# Side-chain swaps in an antibody against a TonB C-terminal domain-containing protein

The target is a TonB C-terminal domain-containing protein from unclassified Bacteroidota.

Target sequence: MTGLVFLTIATITSATAQYTSNPDKEAEVHSILVSFIKSDAFNKFRNKHYPESKGNIEMELVLKGKKVESIFVKEAHIEPVPFINAFSNFIKDMTFEFKLAKGQRLKIIHTFEIN

Starting antibody Fv, with heavy (HC) and light (LC) chains each numbered sequentially: VH: EVQLQQSGPELVKPGASVKMSCKASGYSSDEADYHWVKQKPGQGLEWIGYIDFDEDEIKYNEKFKGKATLTSDKSSSTAYMELSSLTSEDSAVYYCARQDTSYYWGQGTLVTVSA VL: DIVMTQSPATLSVTPGDRVSLSCRASQSAGFSFHWYRQKSHESPRLLIKYAFIPASGIPSRFSGSGSGSDFTLSINSVEPEDVGVYYCQNNKGNILTFGSGTKLEIK

All structures and binding effects here are model predictions, so experiments might show something different.

## HC Gln99Glu/LC Asn94Glu

Predicted binding after HC Gln99Glu/LC Asn94Glu is much weaker than for the starting antibody, which remains our reference, the design to beat.

HC Gln99 originally hydrogen-bonds to target Glu97, and LC Asn94 to target Lys66. The variant has no reliable bound structure, but one likely problem is that HC Glu99 replaces a hydrogen-bond donor with a negative charge beside another carboxylate.

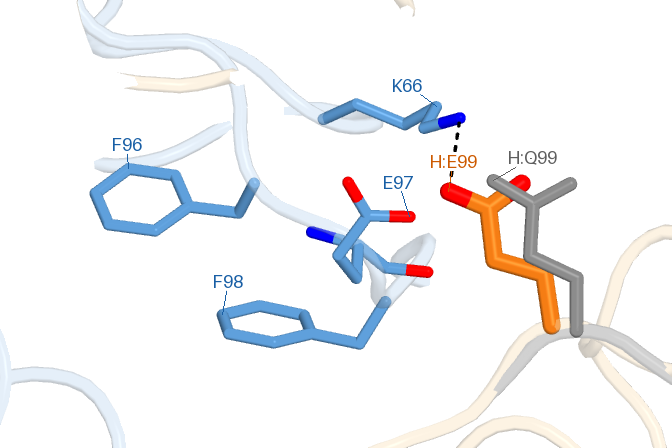
HC Gln99Glu, with the old side chain gray, the new one orange, and target Lys66, Phe96, Glu97 and Phe98 blue. The close-ups each come from a single predicted structure, whose polar contacts are dashed; the text goes by what most predictions agree on, which may be fewer bonds.

## HC Thr101Gln/LC Tyr50Leu

Against the reference, HC Thr101Gln/LC Tyr50Leu is predicted to make a far poorer binder.

In the reference, HC Thr101 rests against target Glu28 and Phe98. LC Tyr50 touches target Ile32 and hydrogen-bonds to Glu28 and the Glu97 backbone. Leucine has neither ring nor hydroxyl, which could explain the loss, although the new complex is too uncertain to inspect.

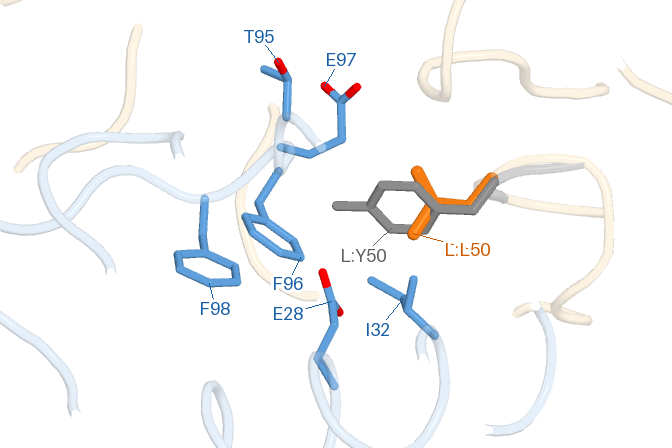
LC Tyr50Leu laid onto the reference pose, near target Glu28, Ile32 and Glu97.

## HC Asp30Thr/HC Thr101Val

The HC Asp30Thr/HC Thr101Val design is expected to bind more tightly than the reference, and takes its place.

In CDR-H3, HC Val101 keeps threonine's contacts with target Glu28 and Phe98 and adds Lys25. Trading a hydroxyl for a methyl plausibly suits a patch made of an aromatic ring and the carbon stems of charged residues. HC Thr30 only grazes target Lys99, where aspartate had no lasting contact, but its contribution cannot be separated out.

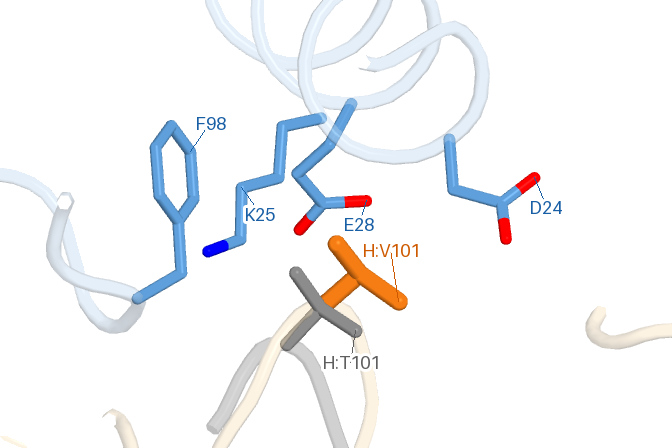
HC Thr101Val among target Asp24, Lys25, Glu28 and Phe98.

## HC Asp100Arg/LC Phe52Trp

Modelled binding after HC Asp100Arg/LC Phe52Trp is much weaker, so neither swap is kept.

HC Asp100 brushes target Lys25, Glu97 and Phe98 in the reference, while LC Phe52 leans on target Lys38. No dependable pose emerges for the variant. Both replacements add bulk that may crowd the interface, and arginine would also bring positive charge near target Lys25.

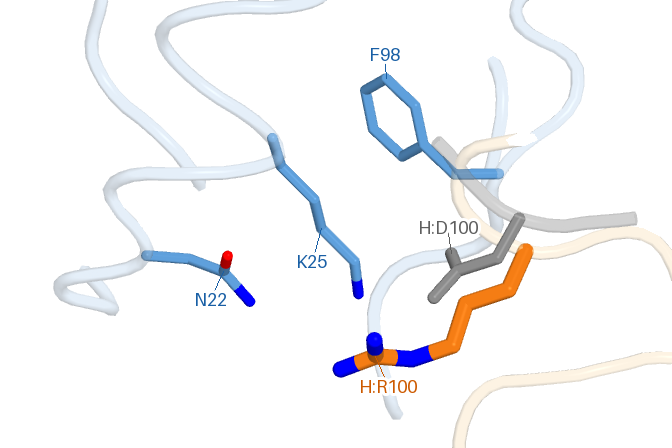
HC Asp100Arg with target Asn22, Lys25 and Phe98.

## HC Glu31Tyr/LC Phe52Asp

HC Glu31Tyr/LC Phe52Asp is predicted to leave the antibody a far poorer binder than the reference.

HC Glu31 forms a salt bridge with target Lys25 and touches Ala101. Neutral tyrosine cannot keep that charge pair, and aspartate at LC 52 removes the ring lying against target Lys38. Either could matter, but the model cannot place this variant with any certainty.

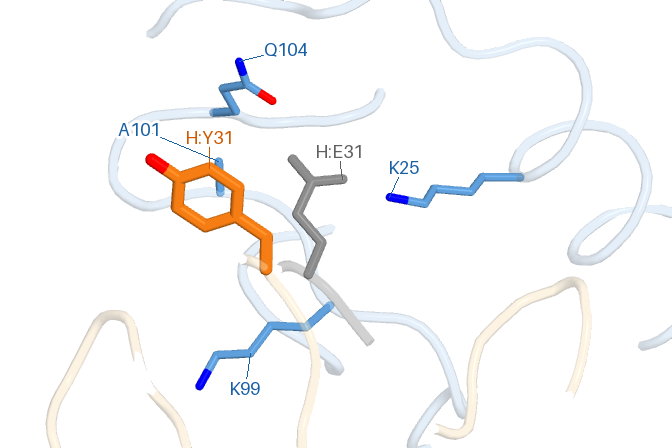
HC Glu31Tyr with target Lys25, Lys99, Ala101 and Gln104.

## HC Glu31Lys/LC Asn91Asp

The HC Glu31Lys/LC Asn91Asp design is expected to bind far less tightly than the reference.

Its binding geometry is unresolved, but the old contacts suggest two repulsions. Lysine at HC 31 would face target Lys25, formerly a salt-bridge partner. LC Asn91 sits against target Glu97, so aspartate there would bring two acids together.

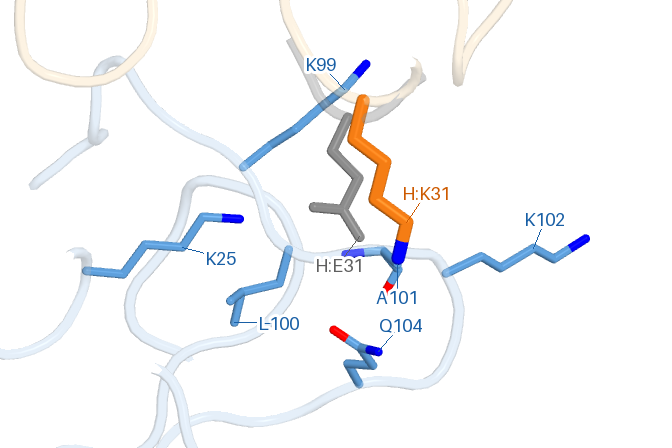
HC Glu31Lys overlaid on the reference pose, with target Lys25, Lys99, Ala101 and Lys102.

## HC Asp52Asn/LC Tyr50Asp

Computed binding after HC Asp52Asn/LC Tyr50Asp is much weaker, and the reference stands.

The first swap removes the charge that HC Asp52 uses to pair with target Lys99. The second puts a short acid where LC Tyr50 lies across target Glu28 and Ile32. Lost attraction, lost packing and new repulsion are all plausible, with no trustworthy structure to tell them apart.

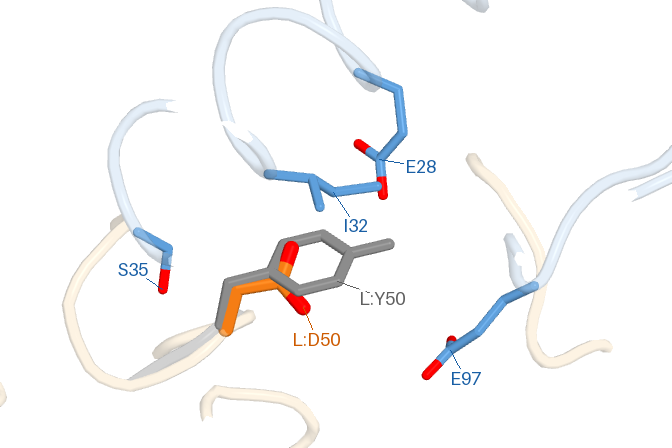
LC Tyr50Asp overlaid on the reference pose, beside target Glu28, Ile32, Ser35 and Glu97.

## HC Asp54Glu/HC Val101Ile

HC Asp54Glu/HC Val101Ile is predicted to make a better binder, and this design becomes the reference.

HC Ile101 keeps valine's contacts with target Lys25, Glu28 and Phe98 and reaches Asp24 too, so the extra carbon may fill this patch more fully. HC 54 stays peripheral, shifting its faint contact from target Lys99 and Lys102 to Ala101 and Lys102. Packing gained elsewhere may also help: LC Tyr50 meets target Phe96, and LC Phe52 meets target Ser35 and Phe36.

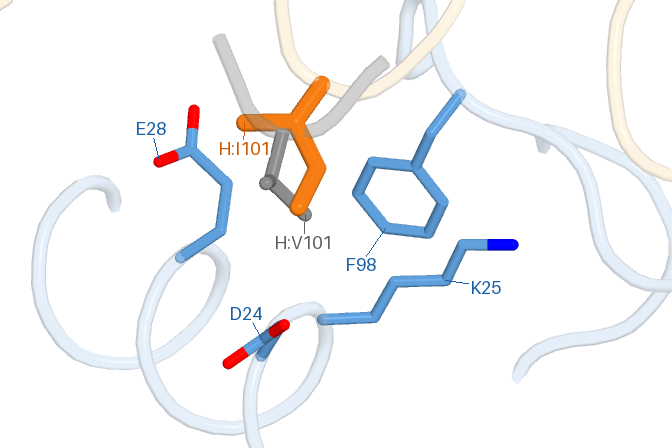
HC Val101Ile among target Asp24, Lys25, Glu28 and Phe98.

## HC Ile101Ser/LC Lys49Val

The HC Ile101Ser/LC Lys49Val design is expected to hold the target far less tightly than the reference does.

HC Ser101 hydrogen-bonds to target Glu28 but gives up isoleucine's broad packing. LC Val49 loses the lysine's salt bridge to that same glutamate and only skims target Glu97. Hydrogen bonds from HC Gln99 and HC Asp100 to the target backbone vanish as well. The serine's new bond appears to be poor compensation.

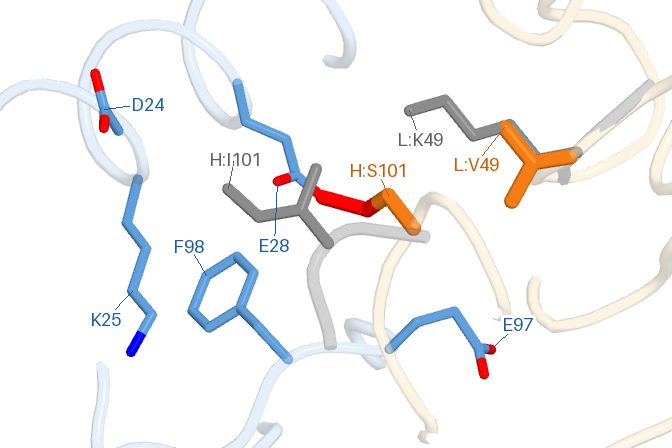
HC Ile101Ser/LC Lys49Val with target Asp24, Lys25, Glu28, Glu97 and Phe98.

## LC Phe52Ile/LC Asn91Met

Predicted binding after LC Phe52Ile/LC Asn91Met is weaker, so the pair is dropped.

LC Ile52 still touches target Ser35 and Ser39 but no longer reaches Phe36. LC Asn91 hydrogen-bonds to target Glu97 in the reference, whereas methionine makes only glancing contact with Glu97 and Lys66. Depriving that carboxylate of a polar partner is a likely cost.

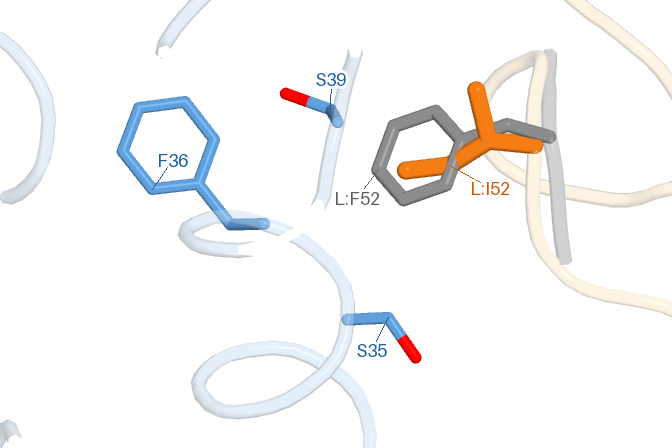
LC Phe52Ile beside target Ser35, Phe36 and Ser39.

## HC Ile101Val/LC Tyr50Trp

Against the reference, HC Ile101Val/LC Tyr50Trp is predicted to give a much poorer binder.

Back at valine, HC 101 loses target Asp24 and Phe98. LC Trp50 gains a hydrogen bond to target Glu28 but gives up tyrosine's Phe96 contact and its bond to the Glu97 backbone. Despite some new contacts elsewhere, HC Gln99, HC Asp100 and HC Tyr103 all lose interactions with target Glu97 or Phe98, suggesting that CDR-H3 sits less snugly.

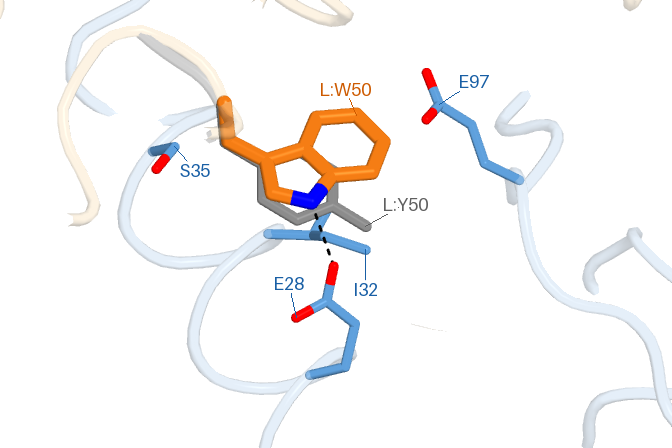
LC Tyr50Trp, with the old binder laid onto the new pose, near target Glu28, Ile32, Ser35 and Glu97.

## HC Asp100Glu/LC Phe52Val

The HC Asp100Glu/LC Phe52Val design is expected to bind far less tightly than the reference.

HC Asp100 shares a backbone-to-backbone hydrogen bond with target Phe98, and LC Phe52 covers target Ser35, Phe36 and Ser39. Valine offers less surface, yet glutamate could in principle keep the backbone bond. With no credible pose for the variant, the contacts do not explain so large a drop.

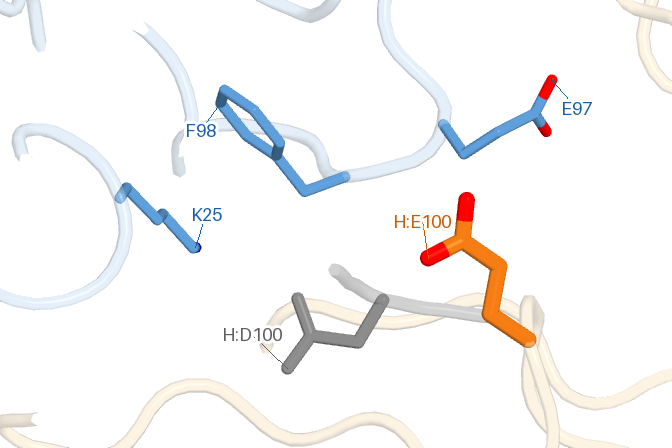
HC Asp100Glu laid onto the reference pose, with target Lys25, Glu97 and Phe98.

## HC Glu55Asp/LC Phe52Asn

Modelled binding after HC Glu55Asp/LC Phe52Asn is much stronger, making this the new reference.

HC Glu55 simply rests against target Lys102, while the shorter aspartate adds a salt bridge. LC Asn52 keeps the target Ser39 contact and trades the ring's packing on Ser35 and Phe36 for a hydrogen bond to the Ser35 backbone. An amide may suit this serine-lined surface well.

HC Glu54 and LC Ser32 also gain hydrogen bonds to the target backbone, at Lys102 and Thr95 respectively, while HC Gln99 loses its bond to the Glu97 backbone. Either swap, or both, could drive the gain.

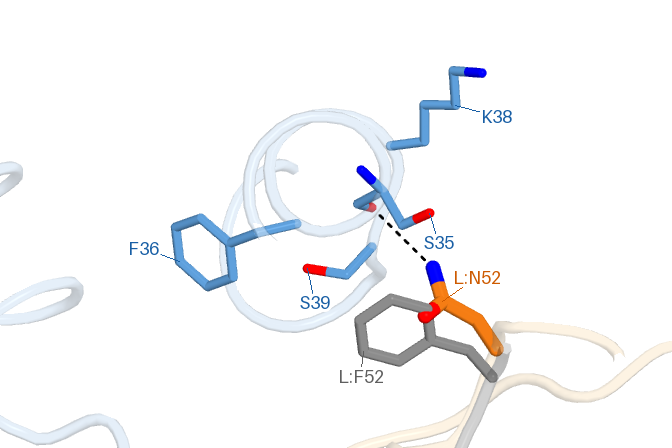
LC Phe52Asn beside target Ser35, Phe36, Lys38 and Ser39.

## HC Ala32Ser/HC Glu54Tyr

HC Ala32Ser/HC Glu54Tyr is predicted to produce a far poorer binder than the reference.

HC Tyr54 still lies against target Ala101 and Lys102, but glutamate's hydrogen bond to the Lys102 backbone is gone. Removing a negative charge beside that lysine may add to the cost. HC Ser32 loses alanine's marginal contact with target Lys99.

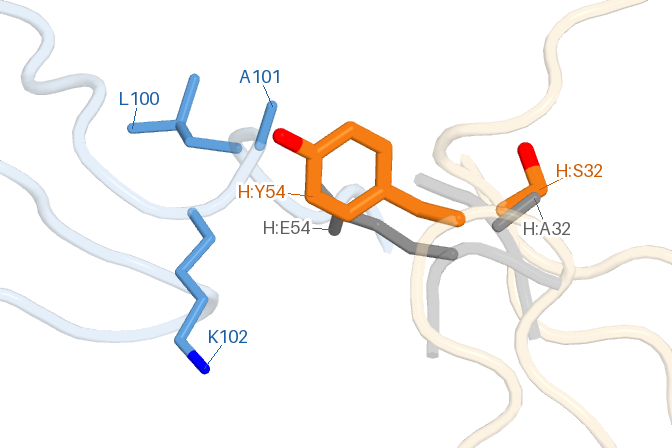
HC Ala32Ser/HC Glu54Tyr with target Leu100, Ala101 and Lys102.

## HC Ile101Met/LC Phe31Asn

The HC Ile101Met/LC Phe31Asn design is expected to bind much less tightly than the reference.

HC Met101 touches the same target residues as isoleucine. LC Asn31 exchanges the ring's packing on target Ile32 and Met94 for hydrogen bonds to Thr95. Meanwhile, LC Ser32 loses its own bond to that threonine, and LC Asn52 loses target Ser39. The hydrophobic patch under LC 31 probably prefers a ring to an amide, though the flexibility of HC Met101 could also hurt.

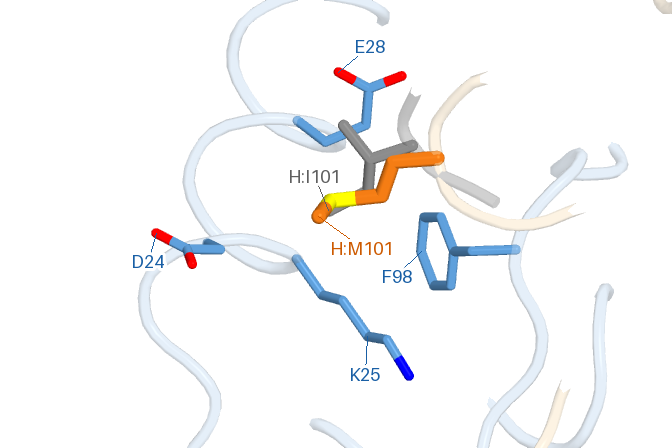
HC Ile101Met among target Asp24, Lys25, Glu28 and Phe98.

## The final design

The best design is the one reached with HC Glu55Asp/LC Phe52Asn. Relative to the start, it carries HC Asp30Thr/HC Asp54Glu/HC Glu55Asp/HC Thr101Ile/LC Phe52Asn. Its predicted binding is far stronger, and its interface is modelled with confidence.

Final sequence: VH: EVQLQQSGPELVKPGASVKMSCKASGYSSTEADYHWVKQKPGQGLEWIGYIDFEDDEIKYNEKFKGKATLTSDKSSSTAYMELSSLTSEDSAVYYCARQDISYYWGQGTLVTVSA VL: DIVMTQSPATLSVTPGDRVSLSCRASQSAGFSFHWYRQKSHESPRLLIKYANIPASGIPSRFSGSGSGSDFTLSINSVEPEDVGVYYCQNNKGNILTFGSGTKLEIK

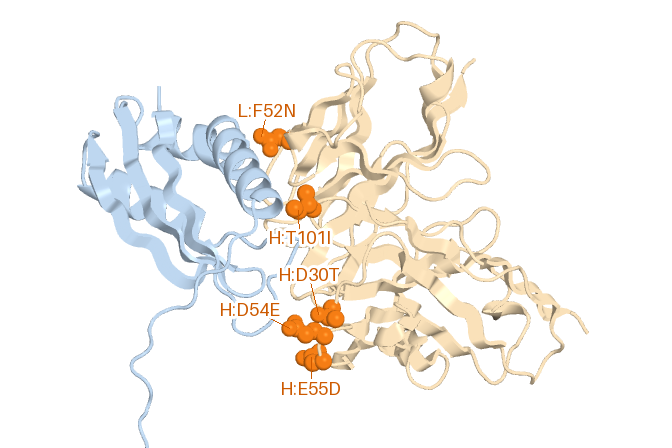
The final complex, with the target pale blue, the binder pale orange and side chains that differ from the start as orange spheres.

## What this target wants

Every swap comes paired with another, so preferences at single positions are inferences.

The predictions favor acids facing the target's lysines: HC Glu31 at Lys25, HC Asp33 and HC Asp52 at Lys99, and HC Glu54 and HC Asp55 at Lys102. Target Glu28 pairs with the positive LC Lys49, while target Glu97 suits polar neighbors such as HC Gln99, LC His34 and LC Asn91.

For packing, they favor branched, nonpolar isoleucine at HC 101 against target Phe98 and the nearby helix, with the rings of LC Tyr50 and LC Phe31 around target Ile32. At LC 52, the best design uses a small, neutral amide that bonds to the target backbone.

The predictions argue against adding acids beside target Glu97 or Glu28, breaking salt bridges, replacing LC Tyr50, lengthening HC Asp100, and trading the packing at HC 101 or LC 31 for hydrogen bonds.